Substitutions in a nanobody against a cupin mannose-6-phosphate isomerase

The target, a cupin-superfamily mannose-6-phosphate isomerase from Thiohalomonas denitrificans: MRTYTIMPENGFHVLGKSDRSEAATMVLEAGETTGGADNRHSGSDQWLYVLQGSGEATVGDASVGLTPGMLLLIEAGETHQVSASPDGPLQTLNFYAPPAY

The starting nanobody, numbered sequentially rather than by an antibody scheme: QVQLVESGGGSVQAGGSLRLSCAASGSISDFKTMGWFRQAPGKEREGVAALIVGPGFPYYADSVKGRFTVSLDNAKNTVYLQMNSLKPEDTALYYCAASDRLYSGILLPSEVDYWGQGTQVTVSA

The predicted pose of the binder on its target:
Amino acid sequence: MRTYTIMPENGFHVLGKSDRSEAATMVLEAGETTGGADNRHSGSDQWLYVLQGSGEATVGDASVGLTPGMLLLIEAGETHQVSASPDGPLQTLNFYAPPAY
Amino acid sequence: QVQLVESGGGSVQAGGSLRLSCAASGSISDFKTMGWFRQAPGKEREGVAALIVGPGFPYYADSVKGRFTVSLDNAKNTVYLQMNSLKPEDTALYYCAASDRLYSGILLPSEVDYWGQGTQVTVSA
């Protein structure tokens, strides 16, 4: 058994992984966006949970506003881009199945 | 053999913009971290931007934050550095860099597994 305390800090940080899954935090500063429109994980699903803040996710051609408590599934191979609102940082907890990193 | 080839360098006046491209001979998805370095005359090579492949999460040196944007295009197997509001102190030879390992920040030179040949950027007053 392994436990992790989620203490989000700016950047992308892997918390831990097993053979079957991986957990990471991603914190974007206010107004920041992940680079490029066709980011993807060709072999892994990504579950993105919004811990704090707001922003927007684009997955393929669809967009959705991000708010705390929201859980987004990005399936393997789907392109995506995530942006933080200009009003503050966007803090997320992410799971990859299988591990991506 | 992995090769990284930069293009898009050139001369521009202060306040101008350039976009650098880095084409990879292998798949960009095989790398964990990619980035850009620069080396001005008489100075050490310094990291300016990095991107975690997959999420596309960017990191920037303080000196370029807000002016430079790193991005990637998986379909073209290319990483970009968009440079806006260029200053004379941005004059340097710019290198594309890649690592097989994940690094949560600007790469150090010792963390780079693959280097490009470099492309010159010259910013005149």

The site on the target combines strand residues, including Phe12 and Met26 to Leu28, with loop residues such as Gly11, Gly35, Asp38, Arg40 and Tyr101. The binder meets it with much of CDR2, plus parts of CDR1, CDR3 and the framework. All structures and outcomes here are computed, and none is measured in a lab.

The predicted verdict on F57Y is improved binding. The binder's Phe57, in CDR2, lies against the target's Gly11, Phe12, Met26, Val27 and Leu28. Tyrosine keeps all of these and adds hydrogen bonds to the Gly11 and Val27 backbone, probably because its hydroxyl can reach polar atoms beside the hydrophobic patch. The binder's Leu51 also gains contact with the target's Gly35. This candidate becomes the running best.

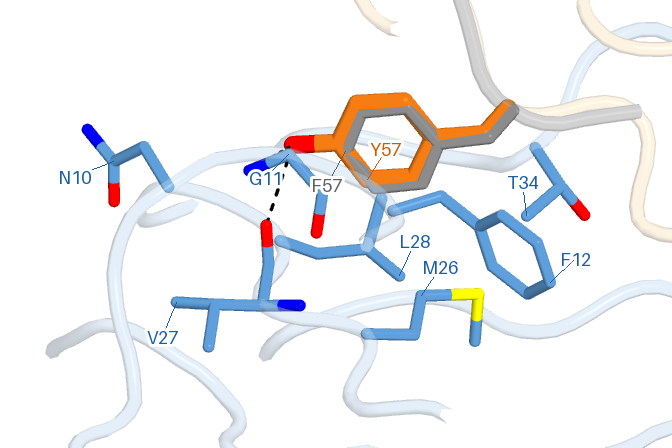
Close-up of F57Y, with the old side chain gray, the new one orange, and target residues including Gly11, Phe12 and Val27 blue. Only one of the repeated predictions is pictured each time, with dashes for its possible hydrogen bonds; only those that persist from model to model count as bonds in the text.

The likely effect of P55V is that binding gets stronger. In CDR2, Pro55 rests on the target's Phe12 and Tyr101. Valine stays on Phe12 and trades the Tyr101 packing for a backbone hydrogen bond to that residue, plausibly using the amide hydrogen that proline lacks. The binder's Leu102 also reaches the target's Val14. P55V is carried forward.

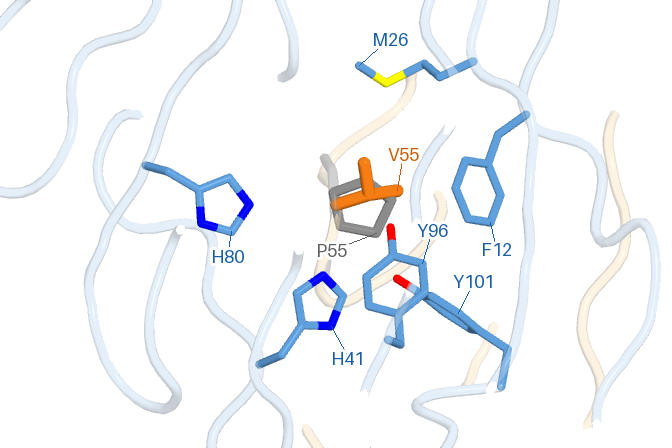
P55V near the target's Phe12, His41 and Tyr101.

The R101E variant's predicted affinity for the target increases. Neither arginine nor glutamate at this CDR3 position makes a lasting target contact, and the binder's Lys32 loses its hydrogen bond to the target's Ala100 backbone. The contacts do not explain the gain. R101E joins F57Y+P55V in the running best.

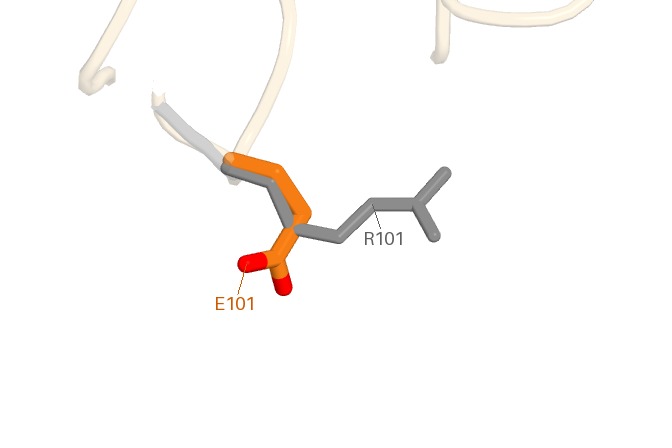
R101E, with no target residue close enough to be drawn.

What I52L produces in the model is weaker binding. Ile52, in CDR2, touches both Phe12 and Tyr101 on the target, while leucine touches only Phe12. The two side chains are isomers, so the position of the branch seems to matter. The binder's Leu102 also lets go of Val14. The running best is unchanged.

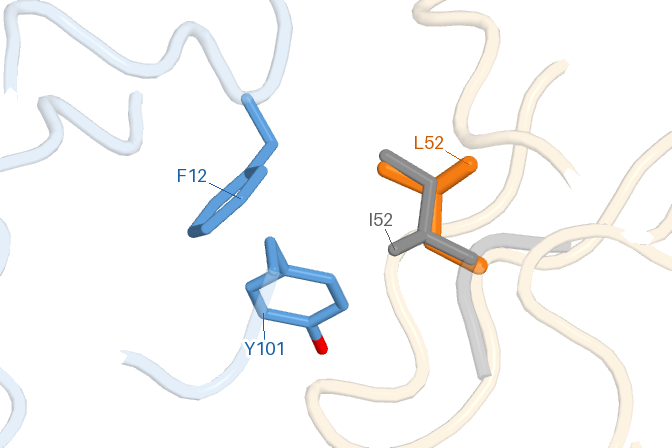
I52L beside the target's Phe12 and Tyr101.

Basically, G54L pushes predicted binding sharply downward. Gly54, in CDR2, forms a backbone-to-backbone hydrogen bond with the target's Arg40. Leucine gives this up and presses on His41, Ala100 and Tyr101. The binder's Val55 and Asn74 gain contacts, but its Lys32 and Val53 lose theirs with Tyr101, and Leu102 leaves Val14. The added bulk appears to displace the loop, and the substitution is dropped.

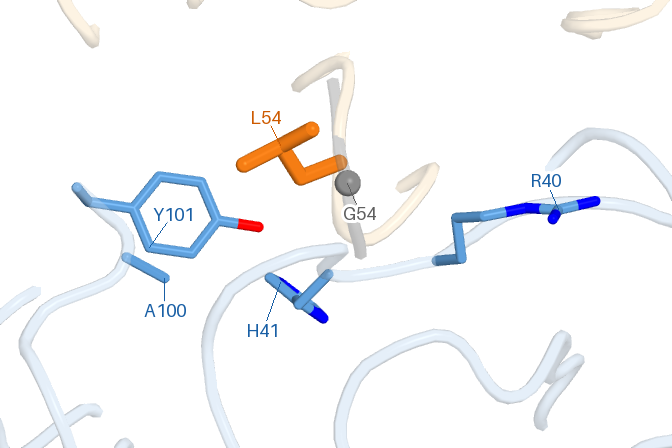
G54L among the target's Arg40, His41, Ala100 and Tyr101.

Swapping in Y59G is expected to leave the nanobody a weaker binder. Tyr59, in CDR2, covers the target's Gly11 and hydrogen-bonds to the Phe12 backbone. Glycine has no side chain for either job, which probably accounts for the decline. The binder's Asn74 gains packing on the target's Asp38, while Leu102 loses Val14. Tyr59 stays.

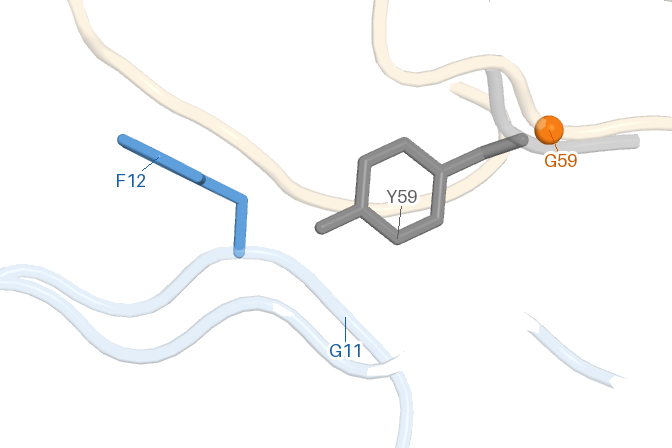
Y59G next to the target's Gly11 and Phe12.

The computed verdict on G54R is greatly reduced binding. With a long, charged side chain replacing the glycine that bonds to the target's Arg40, the binder has no reliable modelled placement, so there are no new contacts to read. Crowding, perhaps with repulsion from Arg40, is a possible cause. The candidate is set aside.

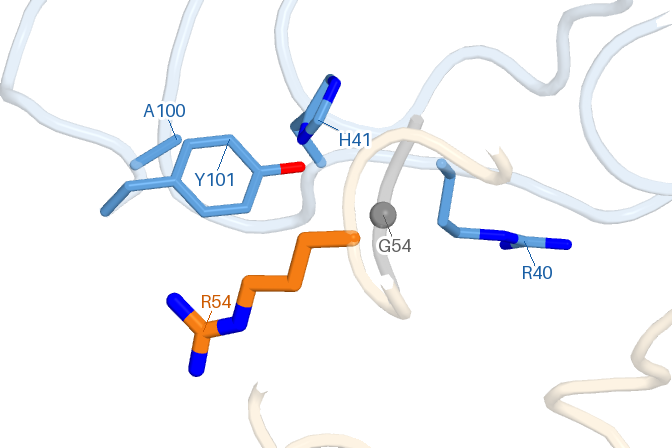
G54R with the target's Arg40, His41, Ala100 and Tyr101.

The likely effect of S104D is that binding gets much weaker. Ser104, in CDR3, hydrogen-bonds to the target's Phe12 backbone, whereas aspartate bonds to His13. A carboxylate is costly to strip of water and may sit poorly against this strand, despite finding a partner. Serine is retained.

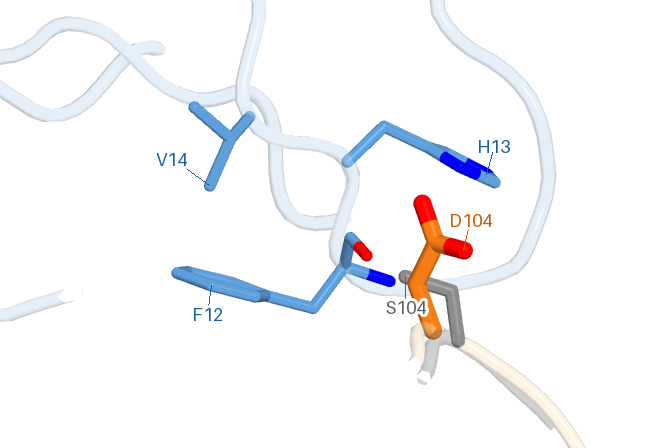
S104D alongside the target's Phe12, His13 and Val14.

The Y59N variant's modelled affinity decreases. Asparagine can form hydrogen bonds, yet it keeps neither of tyrosine's contacts with the target's Gly11 and Phe12, and the binder's Leu102 again loses Val14. Together with Y59G, this suggests that the position needs the reach and flat surface of the ring. The running best stands.

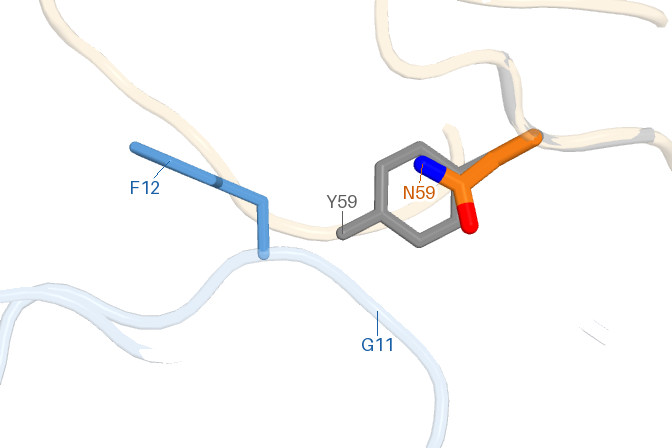
Y59N near the target's Gly11 and Phe12.

What G56P is predicted to produce is far weaker binding. Gly56, in CDR2, pairs its backbone with that of the target's Gly35. With proline, the model cannot settle on a trustworthy complex. Proline adds bulk and restricts backbone angles, either of which could spoil so close an approach. It is not kept.

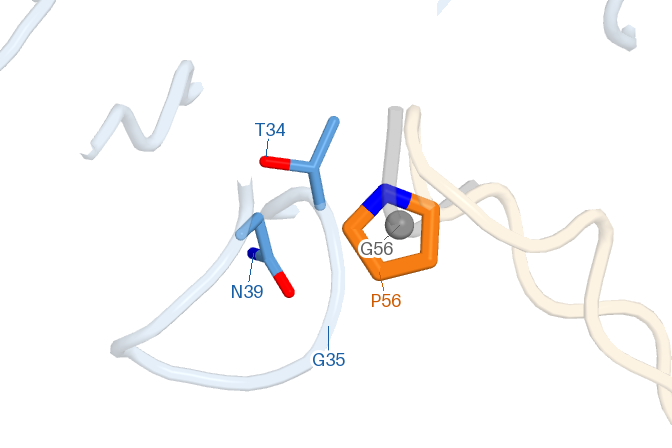
G56P by the target's Thr34, Gly35 and Asn39.

Basically, G56H pushes computed binding steeply downward. Histidine preserves the backbone bond to the target's Gly35 and adds packing on Gly35 and Asn39. The binder's Val55 gains a backbone bond to Asn39, while Leu102 loses Val14. These contacts do not explain so large a fall, though both substitutions here fit a need for glycine's small size or flexibility. Gly56 remains.

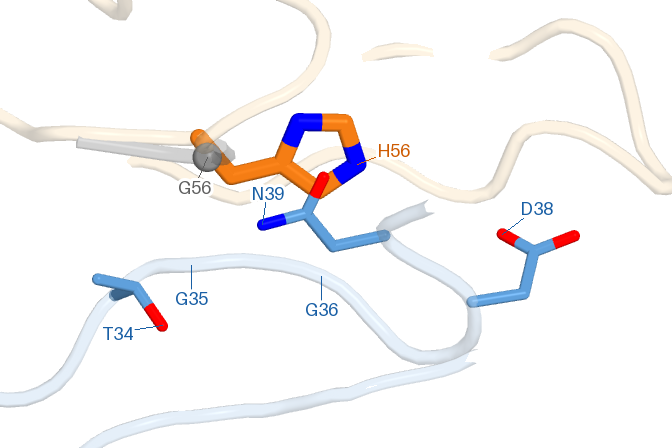
G56H against the target's Gly35, Asp38 and Asn39.

Swapping in G54N is predicted to leave the nanobody a weaker binder. Asparagine retains glycine's backbone bond to the target's Arg40 and leans on Arg40 and His41. The binder's Val55 gains packing on Tyr101, and Leu102 loses Val14. Keeping the backbone bond may be why the penalty is smaller than for leucine, but the candidate is still dropped.

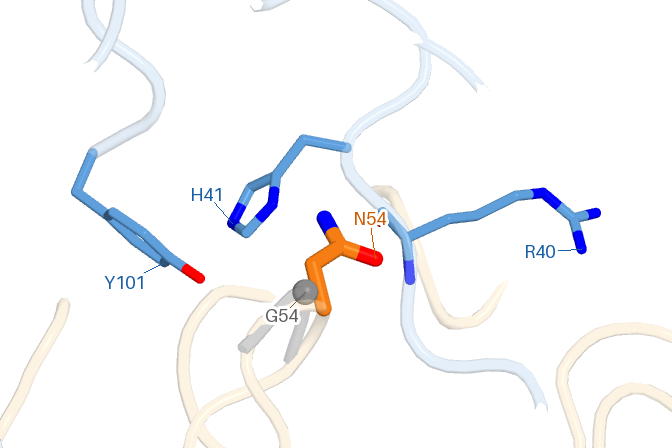
G54N beside the target's Arg40, His41 and Tyr101.

The predicted verdict on G54Y is severely reduced binding. The ring contacts the target's Arg40, His41 and Tyr101, but the backbone bond to Arg40 disappears, as does the binder's Leu102 contact with Val14. Hydrophobic, charged, polar and aromatic replacements all fare worse than glycine, which suggests too little room for a side chain. Gly54 stays.

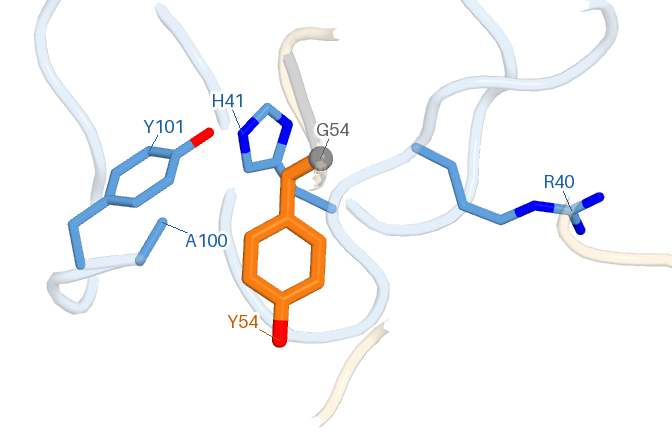
G54Y with the target's Arg40, His41, Ala100 and Tyr101.

The likely effect of S104T is that binding gets neither much stronger nor much weaker. Threonine exchanges serine's hydrogen bond to the target's Phe12 backbone for packing on Phe12, and the binder's Leu102 loses Val14. Neither lost contact therefore seems essential, and aspartate's penalty more plausibly comes from its charge or shape. The running best keeps serine.

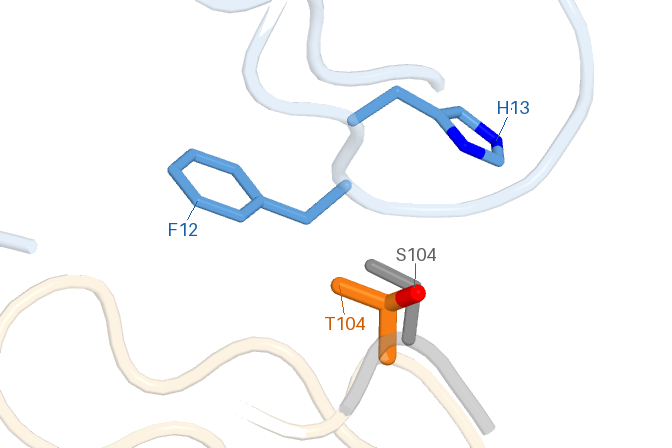
S104T next to the target's Phe12 and His13.

The I52F variant's predicted affinity decreases greatly. Like leucine, phenylalanine keeps the target's Phe12 and loses Tyr101. In the binder's CDR3, Leu102 also leaves Val14 and Ser104 loses its bond to Phe12, suggesting that the larger ring disturbs the neighboring loop. Ile52 is retained.

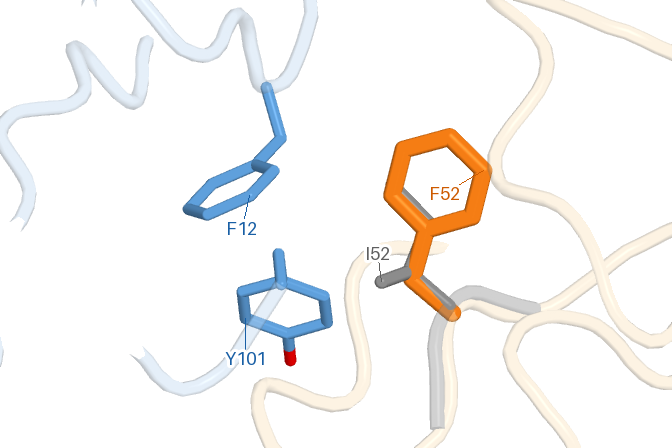
I52F near the target's Phe12 and Tyr101.

What L102G produces in the prediction is much weaker binding. Leu102, in CDR3, spans the target's Phe12, Val14 and Tyr101, and with glycine there the model finds no dependable binding arrangement. The substitution probably removes a hydrophobic anchor and may loosen the loop. It is discarded.

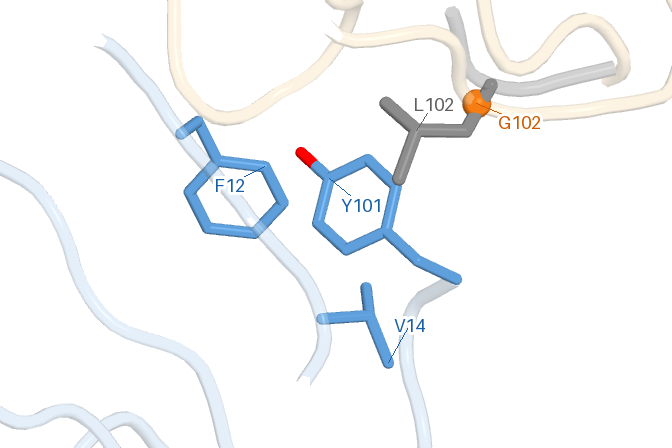
L102G with the target's Phe12, Val14 and Tyr101.

Basically, Y57H pushes predicted binding downward. Histidine still contacts the target's Gly11, Phe12, Met26 and Leu28 and bonds to the Val27 backbone, but it loses the Gly11 hydrogen bond and the Val27 packing. The binder's Pro58 picks up the target's Glu32. The smaller, more polar ring appears to fill the patch less well, so Tyr57 stays.

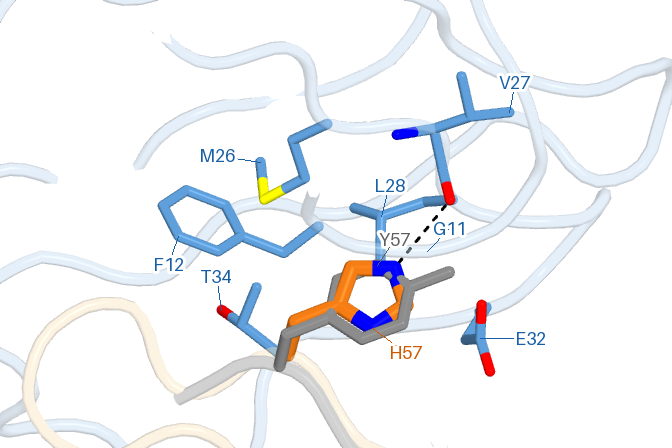
Y57H among the target's Gly11, Phe12, Met26, Val27 and Leu28.

The best design overall is F57Y+P55V+R101E. It is predicted to bind far better than the starting nanobody, with moderate confidence in the modelled interface.

Its sequence: QVQLVESGGGSVQAGGSLRLSCAASGSISDFKTMGWFRQAPGKEREGVAALIVGVGYPYYADSVKGRFTVSLDNAKNTVYLQMNSLKPEDTALYYCAASDELYSGILLPSEVDYWGQGTQVTVSA

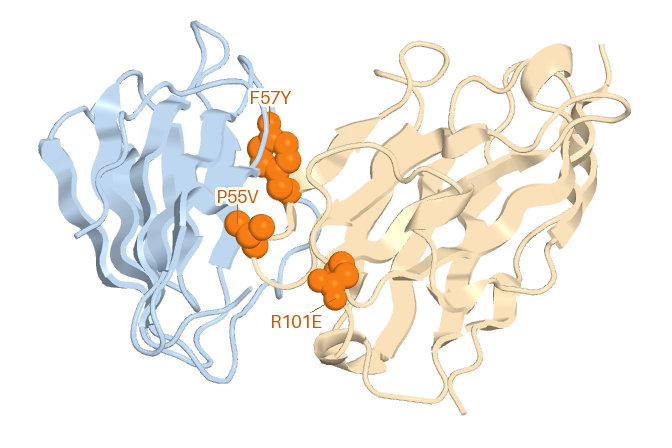
The whole final complex, with the target pale blue, the binder pale orange, and side chains that differ from the start as orange spheres.

The predictions favor a binder that surrounds the target's Phe12 with well-fitted hydrophobic side chains while hydrogen-bonding to the nearby backbone. The binder's Ile52 and Leu102 each bridge Phe12 and the target's Tyr101, and Val55 packs on the first while bonding to the second through its backbone. Tyrosine is preferred at binder positions 57 and 59, where it supplies both a broad ring and hydrogen bonding. Glycine is preferred at 54 and 56, where CDR2 meets the backbone of the target's Arg40 and Gly35. Binder position 104 accepts a small, neutral serine or threonine, and 101 favors glutamate over arginine for reasons the contacts do not reveal.

The predictions argue against adding side chains at binder positions 54 or 56, even when they create new contacts. They also disfavor leucine or phenylalanine at 52, smaller side chains at 57, 59 or 102, and aspartate at 104.